Engineer: The target is the protein-export chaperone SecB from Neokomagataea, possibly one domain of it. Target sequence: MNEHAYSDTLPGAQQKAPLSSLKNVLIIGSQYLQRLSIDIHNTPAVFQGLPPQLHLGLIVDVTARQVSDEQSGFEVSLVIRAQGMRTAPSETDPSPELVYDIAMSYAGLFGFNTSMERTQAEQALLVDAPHHLFPAARTVLLNTIREAGFPTLNLQPIDFEVLWKTRRA
The starting binder is a nanobody, numbered here sequentially along its chain: QVQLVESGGGLVQAGGSLRLSCGASGTGATILFMGWYRQASGKQRELVASILSDGSTNYADSVKGRFTISRDNAKNTVYLQMNSLKPEDTAVYYCKAIVEKRLTLSSYWGQGTQVTVSS

Here is the predicted structure of the unmutated complex.
Amino acid sequence: MNEHAYSDTLPGAQQKAPLSSLKNVLIIGSQYLQRLSIDIHNTPAVFQGLPPQLHLGLIVDVTARQVSDEQSGFEVSLVIRAQGMRTAPSETDPSPELVYDIAMSYAGLFGFNTSMERTQAEQALLVDAPHHLFPAARTVLLNTIREAGFPTLNLQPIDFEVLWKTRRA
Amino acid sequence: QVQLVESGGGLVQAGGSLRLSCGASGTGATILFMGWYRQASGKQRELVASILSDGSTNYADSVKGRFTISRDNAKNTVYLQMNSLKPEDTAVYYCKAIVEKRLTLSSYWGQGTQVTVSS
């Protein structure tokens, strides 16, 4: 059942590759906010008659850059653009009223405990690393929306492996 | 600069126990990874056990159930408790640390401590 597309442990400790039982080679350092901005449109009138939920448009990207010459130290950035709209875009309303526009970059330091083949390194930095960043980034995003006075939203899960594979095509 | 000092090696009879220690010094560094490696004569150095900053641990299959890695964060020291020792555990044991200091990740090795398990 779980033969495709997933690295995993269980039931108990499932193995999918010829690798040893030793842990992932990715070393996880500090995390931090790089950028956070919010623009709120048409204040104060925008707050009148808010629906229970806004439509959230989300654009996600992951970037990595080397920040240490001596060791394989990398900064991985999870870049999120989040736009709250009063209604979903449609053919009859392709640009619905924009309520808020958030741009955020949340980053962390990552390294490897061994030398890495290039494709393995890219997967670790562009798939595994953002998986570690996302819980804190999600918290910052949702708290920002709430503190700005808008209804909170459920964020859809992000499949960073799909994102990475789409960019490689 | 971080310095790693291993201790606790020695000669022991098969079935015996040893406890290795690796103390890290060089203030202002966050230790992200501590690992014990070993190198038997004529062989490649191999990872034996590791511990991450979140406390998660991993072991080579050859030592699972016999060796336990642990950490004392107050002392920046990692320990390897080695039980039920076998002659094939004879090697020089090295401590490795990966640390973060001033947004720079760096690796450090200890000088090694000899463990000899007699029949």

Analyst: Everything that follows is computed, not measured: the structures are models, and each outcome is a prediction drawn from a model's own score for the interface.

Engineer: First, Ile98→Pro in CDR3. True or false: relative to the parent sequence, it is predicted to favor binding to the target.

Analyst: In the parent sequence, Ile98 packs against the target's Ile27 and Asn113. False; the replacement is predicted to disfavor binding, by a large margin. The model gives no trustworthy placement for Pro98, so no new contacts can be read. Proline's rigid ring may not suit this loop. The parent sequence stays as it is.

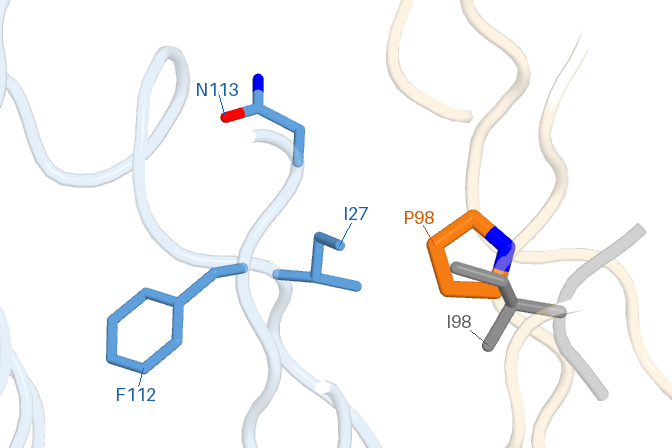
Binder replacement Ile98→Pro, old side chain gray and new one orange, near the target's Ile27, Phe112 and Asn113 in blue. Dashes in these pictures mark polar contacts in a single prediction; some don't hold up in repeat predictions, and the text doesn't count them.

Engineer: Same position, Ile98→Ala. Is this design predicted to bind the target more tightly than the parent sequence?

Analyst: The starting contacts are the same, Ile27 and Asn113 of the target. No; binding is predicted to be weaker, a plain loss rather than a large one. Ala98 has no reliable placement either. Alanine is still nonpolar but much smaller, so lost hydrophobic surface is a reasonable inference. The parent sequence is unchanged.

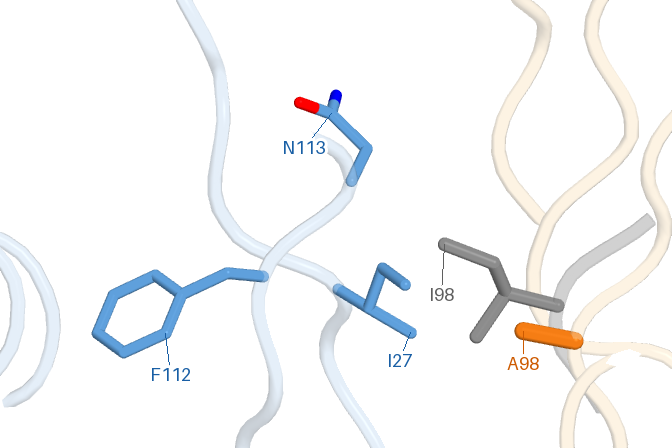
Close-up of Ile98→Ala in the binder, with the target's Ile27, Phe112 and Asn113.

Engineer: Now four together: Leu32→Trp + Phe33→Met + Glu100→Trp + Leu105→Tyr. What verdict would you give for predicted binding to the target?

Analyst: In CDR1, Leu32 packs on the target's Ile27 and Gly29, and Phe33 on Ile27 and Asn113. In CDR3, Leu105 packs on Phe110, while the Glu100 side chain hydrogen-bonds to Ser30 and its backbone. Unfavourable; predicted binding goes down sharply. None of the four new side chains is confidently placed. Tryptophan can't keep glutamate's charge, which may contribute, but the group can't be divided into separate effects. It is not carried forward.

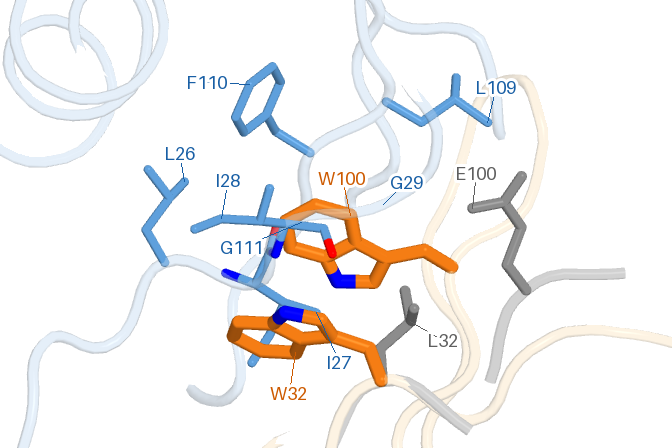
Binder replacements Glu100→Trp and Leu32→Trp, laid onto the earlier design's pose, with the target's Leu26, Ile27, Ile28, Gly29, Leu109, Phe110 and Gly111.

Engineer: Take Leu105→Phe alone. True or false: with it, the binder is predicted to bind the target less well than the parent sequence.

Analyst: Leu105 touches only the target's Phe110. False; the design is predicted to bind better. Phe105 packs on Gly29, Gly73, Leu109, Phe110 and Gly111, and as the pose shifts, the binder's Phe33 and Leu52 both reach the target's Val25. The larger aromatic ring probably covers more of this nonpolar strand surface. Phe105 joins the parent sequence.

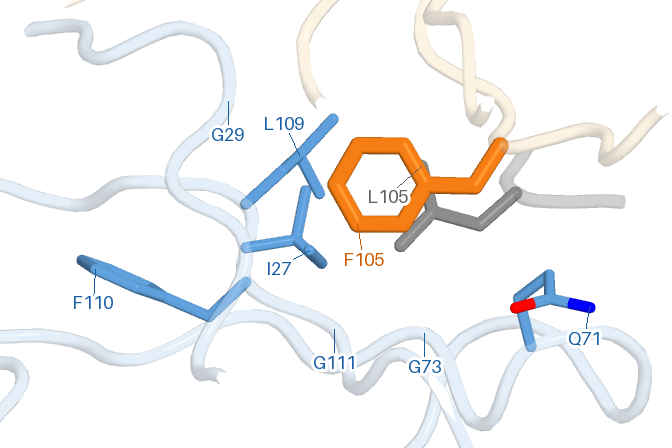
Close-up of Leu105→Phe in the binder, with the target's Ile27, Gly29, Gln71, Gly73, Leu109, Phe110 and Gly111.

Engineer: When you have a moment, I would like to know how Leu52→Met + Ile98→Leu + Glu100→Gln + Leu103→Val compares with the parent sequence in predicted affinity for the target.

Analyst: Leu52, in CDR2, packs on the target's Val25; Ile98 on Ile27 and Asn113; Leu103 on Leu109; and Glu100 hydrogen-bonds to Ser30. The design falls far short of the parent sequence in predicted affinity. No new side chain has a dependable position. Glutamine is polar but uncharged, so losing the charge at position 100 may matter, though the other three changes could too. The parent sequence stays.

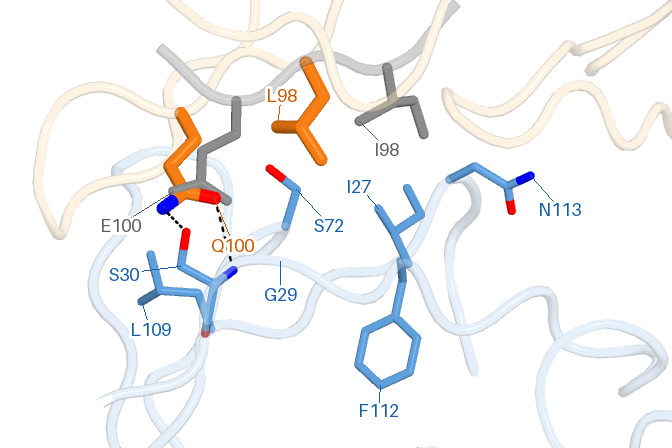
Binder replacements Glu100→Gln and Ile98→Leu, with the target's Ile27, Gly29, Ser30, Ser72, Leu109, Phe112 and Asn113.

Engineer: Next is Leu32→Phe + Leu52→Gly + Asn58→Gly + Leu103→Trp. True or false: it is predicted to favor binding.

Analyst: Leu32 packs on the target's Ile27 and Gly29, Leu52 on Val25 and Leu103 on Leu109; Asn58, in CDR2, only grazes Lys23 and Val25. False; it is predicted to disfavor binding strongly. The model can't settle where the new residues sit. Two glycines remove side chains altogether, a plausible cost, but no single change can be blamed. Nothing is carried forward.

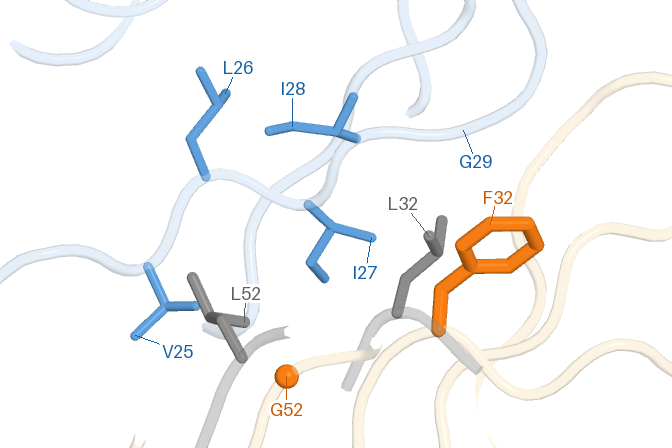
Binder replacements Leu32→Phe and Leu52→Gly, with the target's Val25, Leu26, Ile27, Ile28 and Gly29.

Engineer: Leu103→Phe, by itself. Is this design predicted to bind more tightly than the parent sequence?

Analyst: Leu103, in CDR3, packs on the target's Leu109 alone. Yes, tighter binding is predicted. Phe103 keeps Leu109 and adds Ser30 and Tyr32, with a shift in the pose. A broader aromatic side chain likely fills more of the space beside these residues. The parent sequence now carries Phe103 and Phe105.

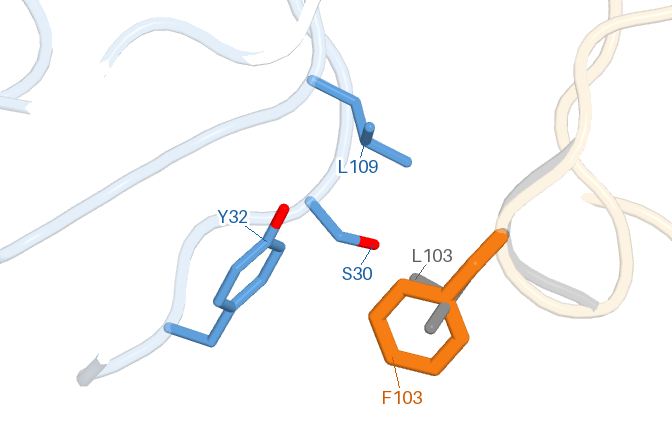
Close-up of Leu103→Phe, the old binder laid onto the new pose, with the target's Ser30, Tyr32 and Leu109.

Engineer: What verdict on predicted binding for Ile98→Glu + Glu100→Ala + Phe105→Lys + Ser106→Tyr?

Analyst: All four lie in CDR3. Ile98 packs on the target's Ile27 and Asn113, Glu100 hydrogen-bonds to Ser30, Phe105 covers Gly29, Leu109, Phe110 and Gly111, and Ser106 lightly touches Gln71. Unfavourable; predicted binding drops a long way. The new side chains have no reliable placement. Charge at positions 98 and 105 probably sits poorly against nonpolar neighbours, though the effects can't be separated. The parent sequence holds.

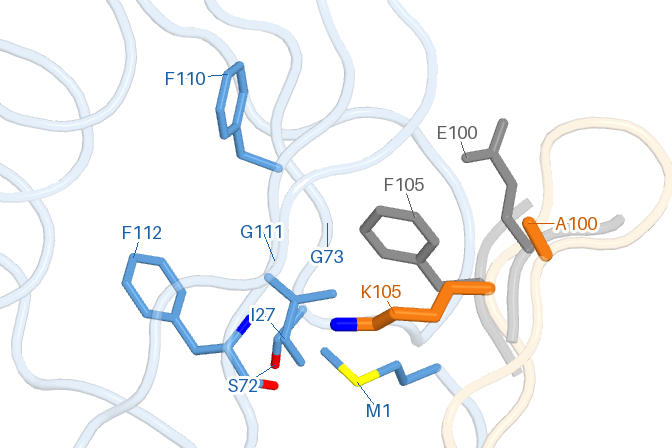
Binder replacements Phe105→Lys and Glu100→Ala, laid onto the earlier design's pose, with the target's Met1, Ile27, Ser72, Gly73, Phe110, Gly111 and Phe112.

Engineer: Leu52→Phe. True or false: the binder is now predicted to bind the target less well than the parent sequence.

Analyst: Leu52 packs on the target's Val25. False; it is predicted to bind about as well. Phe52 moves to Asn24 and Ile27, Phe105 gains Ile27, and Asn58 trades its packing on Val25 for a hydrogen bond to the backbone of Asn24. The gains and losses may simply offset. With no improvement, Leu52 stays.

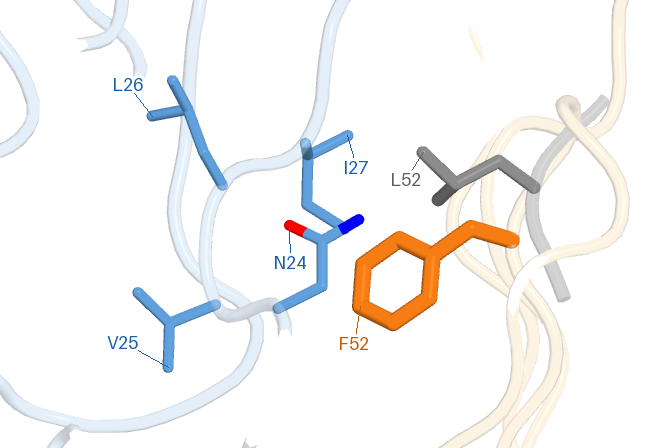
Close-up of Leu52→Phe in the binder, with the target's Asn24, Val25, Leu26 and Ile27.

Engineer: When you can, how does Ser106→Asn compare with the parent sequence in predicted affinity for the target?

Analyst: Ser106 makes only slight contact with the target's Gln71. The design matches the parent sequence closely in predicted affinity. Asn106 touches Gln71 just as lightly, while the neighbouring Ser107 gains a hydrogen bond to it. One small polar residue replaces another at the margin, so little change is unsurprising. Ser106 is kept.

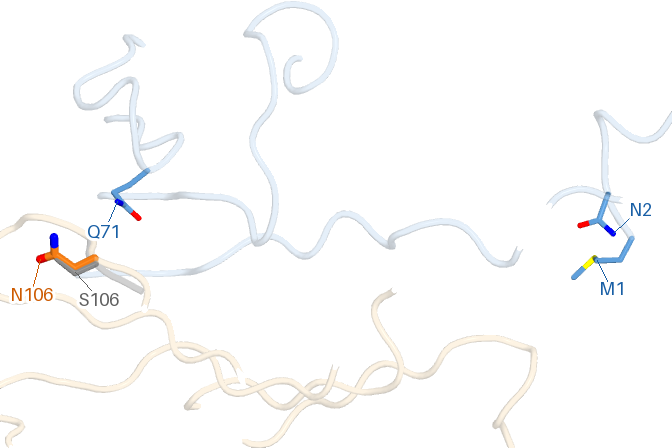
Close-up of Ser106→Asn in the binder, with the target's Met1, Asn2 and Gln71.

Engineer: Leu52→Trp + Phe103→Leu + Ser107→Lys + Tyr108→His. True or false: this is predicted to favor binding.

Analyst: Leu52 packs on the target's Val25, and Phe103 on Ser30, Tyr32 and Leu109; Ser107 and Tyr108 have no steady contact. False; it is predicted to disfavor binding, plainly. Trp52 spreads over Asn24, Val25 and Ile27, and the backbone of Lys107 hydrogen-bonds to Gln71, but Leu103 keeps only Leu109. The smaller side chain at 103 may be part of the cost, yet the whole pose differs and the changes came together. The parent sequence is unchanged.

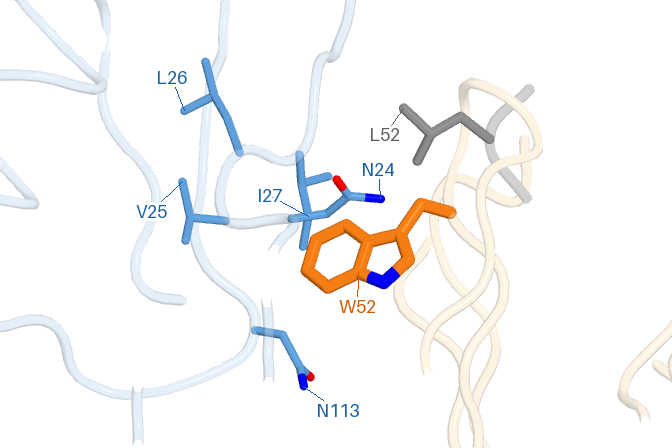
Close-up of Leu52→Trp in the binder, with the target's Asn24, Val25, Leu26, Ile27 and Asn113.

Engineer: Phe33→Tyr + Ser50→Leu + Leu52→Thr + Asn58→Asp. Is this design predicted to bind more tightly than the parent sequence?

Analyst: Phe33 packs on the target's Val25, Ile27 and Asn113; Leu52 and Asn58 pack on Val25, which Ser50 only brushes. Yes, the prediction is for tighter binding. Tyr33 keeps Ile27 and Asn113 and adds a hydrogen bond to Asn113. Leu50 takes over the packing on Val25, Thr52 barely reaches it, and Asp58 packs on Leu22. Tyrosine pairs an aromatic ring with a polar group, which may suit this mixed spot, but the gain belongs to the group. All four enter the parent sequence.

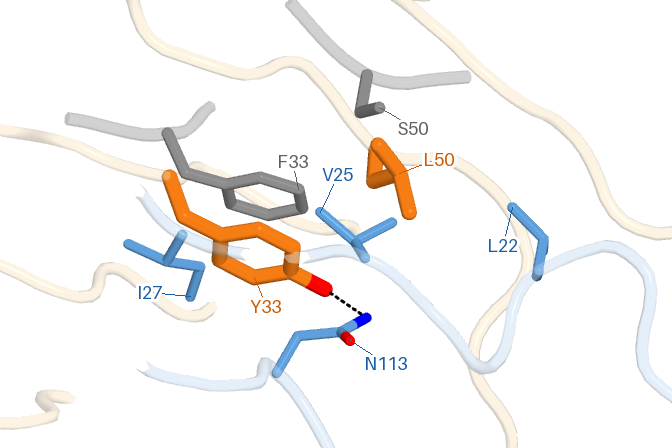
Binder replacements Phe33→Tyr and Ser50→Leu, with the target's Leu22, Val25, Ile27 and Asn113.

Engineer: What verdict on predicted binding would you give Glu100→Leu, alone?

Analyst: Glu100 hydrogen-bonds to the target's Ser30 and to its backbone, and packs on it as well. Unfavourable; predicted binding falls steeply. Leu100 packs on Gly29 instead, and every contact with Ser30 from this position is gone. Leucine can't form side-chain hydrogen bonds, the likeliest reason. Glu100 stays.

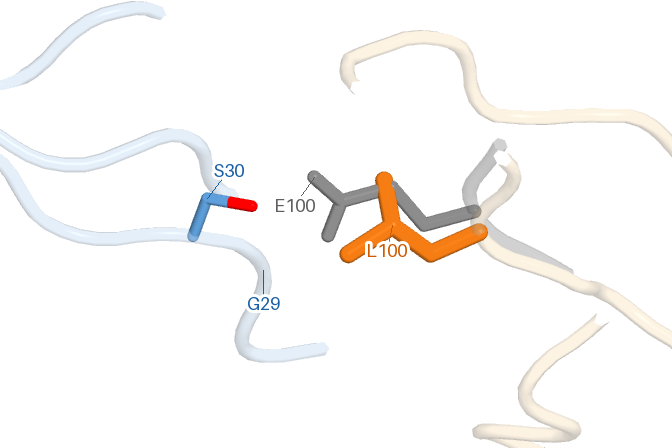
Close-up of Glu100→Leu, the old binder laid onto the new pose, with the target's Gly29 and Ser30.

Engineer: Leu32→Phe + Tyr33→Arg + Tyr59→Ile + Ile98→Arg. True or false: the binder is predicted to bind less well than the parent sequence.

Analyst: Leu32 packs on the target's Ile27, Ile98 on Ile27 and Asn113, and Tyr33 on both with a hydrogen bond to Asn113; Tyr59, in CDR2, skims Ser21 and Leu22. True; it is predicted to bind far less well. None of the replacements is placed with confidence. Two positive charges near Ile27 are a likely burden, though the combination hides each share. It is not carried forward.

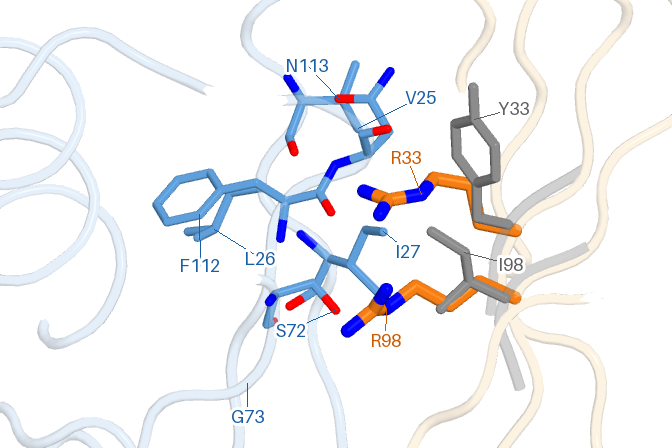
Binder replacements Ile98→Arg and Tyr33→Arg, laid onto the earlier design's pose, with the target's Val25, Leu26, Ile27, Ser72, Gly73, Phe112 and Asn113.

Engineer: I would also like to know how Tyr33→Ala compares with the parent sequence in predicted affinity for the target.

Analyst: Tyr33 packs on the target's Ile27 and Asn113 and hydrogen-bonds to Asn113. The design falls short of the parent sequence in predicted affinity, a plain loss. Ala33 just grazes Ile27. Nearby, Leu32 gains Gly29, Leu50 gains Asn113 and Asp58 gains Val25, apparently without making up for the missing ring and hydrogen bond. Tyr33 stays.

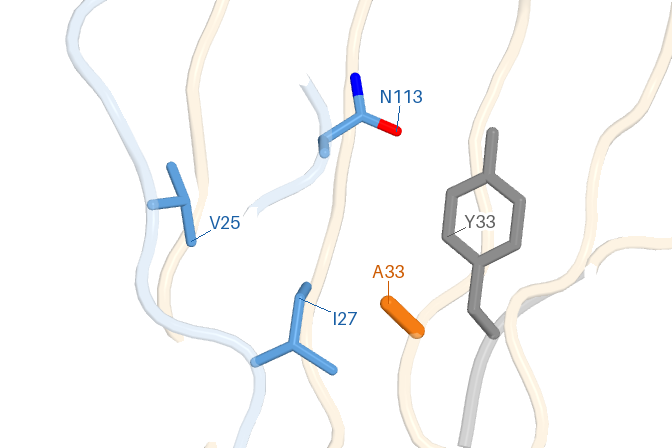
Close-up of Tyr33→Ala in the binder, with the target's Val25, Ile27 and Asn113.

Engineer: And Glu100→Thr: true or false, it is predicted to favor binding?

Analyst: Glu100 makes the same hydrogen bonds to the target's Ser30 as before. False; it is predicted to disfavor binding, and heavily. Thr100 has no steady contact, and Phe103 loses its packing on Leu109. Threonine is polar but shorter and uncharged, so it probably can't replace what glutamate does here. The parent sequence stands.

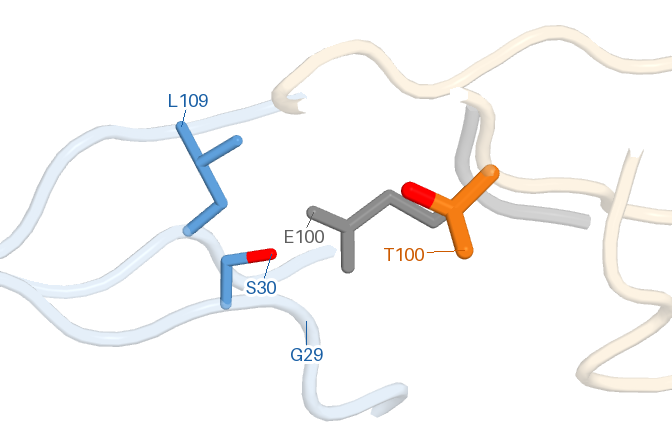
Close-up of Glu100→Thr in the binder, with the target's Gly29, Ser30 and Leu109.

Engineer: Which sequence is the overall best, then?

Analyst: The one carrying Phe33→Tyr, Ser50→Leu, Leu52→Thr, Asn58→Asp, Leu103→Phe and Leu105→Phe. It is predicted to bind far better than the starting nanobody, with moderate confidence in the modelled interface. Its sequence: QVQLVESGGGLVQAGGSLRLSCGASGTGATILYMGWYRQASGKQRELVALITSDGSTDYADSVKGRFTISRDNAKNTVYLQMNSLKPEDTAVYYCKAIVEKRFTFSSYWGQGTQVTVSS

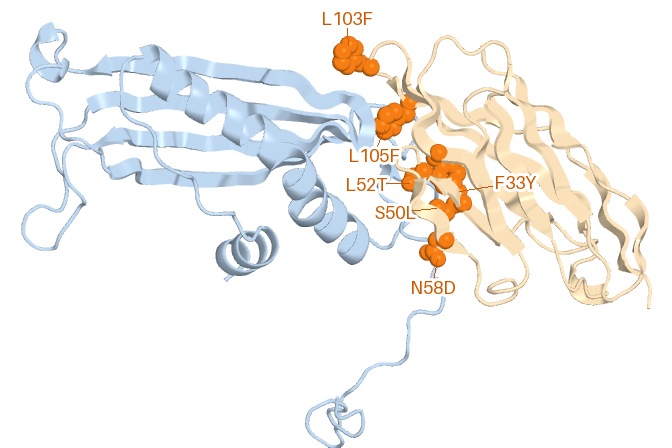
The whole final complex, target pale blue and binder pale orange, with the side chains that differ from the start as orange spheres.

Engineer: What does this target want from a binder, as far as the predictions go?

Analyst: The predictions favor a nonpolar CDR3 surface with one well-placed acid. They favor keeping glutamate at position 100, facing Ser30: leucine and threonine each cost a great deal alone, and every group that changed it also failed. Position 98 favors isoleucine against Ile27 and Asn113; alanine and proline both lose alone, and leucine, glutamate and arginine appear only in failed groups. Phenylalanine is favored at 103, beside Ser30, Tyr32 and Leu109, and at 105, along Gly29 and Leu109 to Gly111.

In CDR1, position 33 favors tyrosine over alanine, though its edge over phenylalanine is untested alone. Leu32 changed only within failed groups, so its importance stays open. In CDR2, Leu50, Thr52 and Asp58 arrived together with Tyr33, so their separate worth is unknown; in an earlier parent sequence, position 52 also accepted phenylalanine without predicted loss, as position 106, at the edge, accepted asparagine. Lys96, Asp61 and Leu47 also touch the target but were never varied. What to avoid, on these predictions, is losing the acid at 100 or trimming the side chains at 98 and 33; charge at 98 or 105 also looks unwise, though that rests on grouped changes.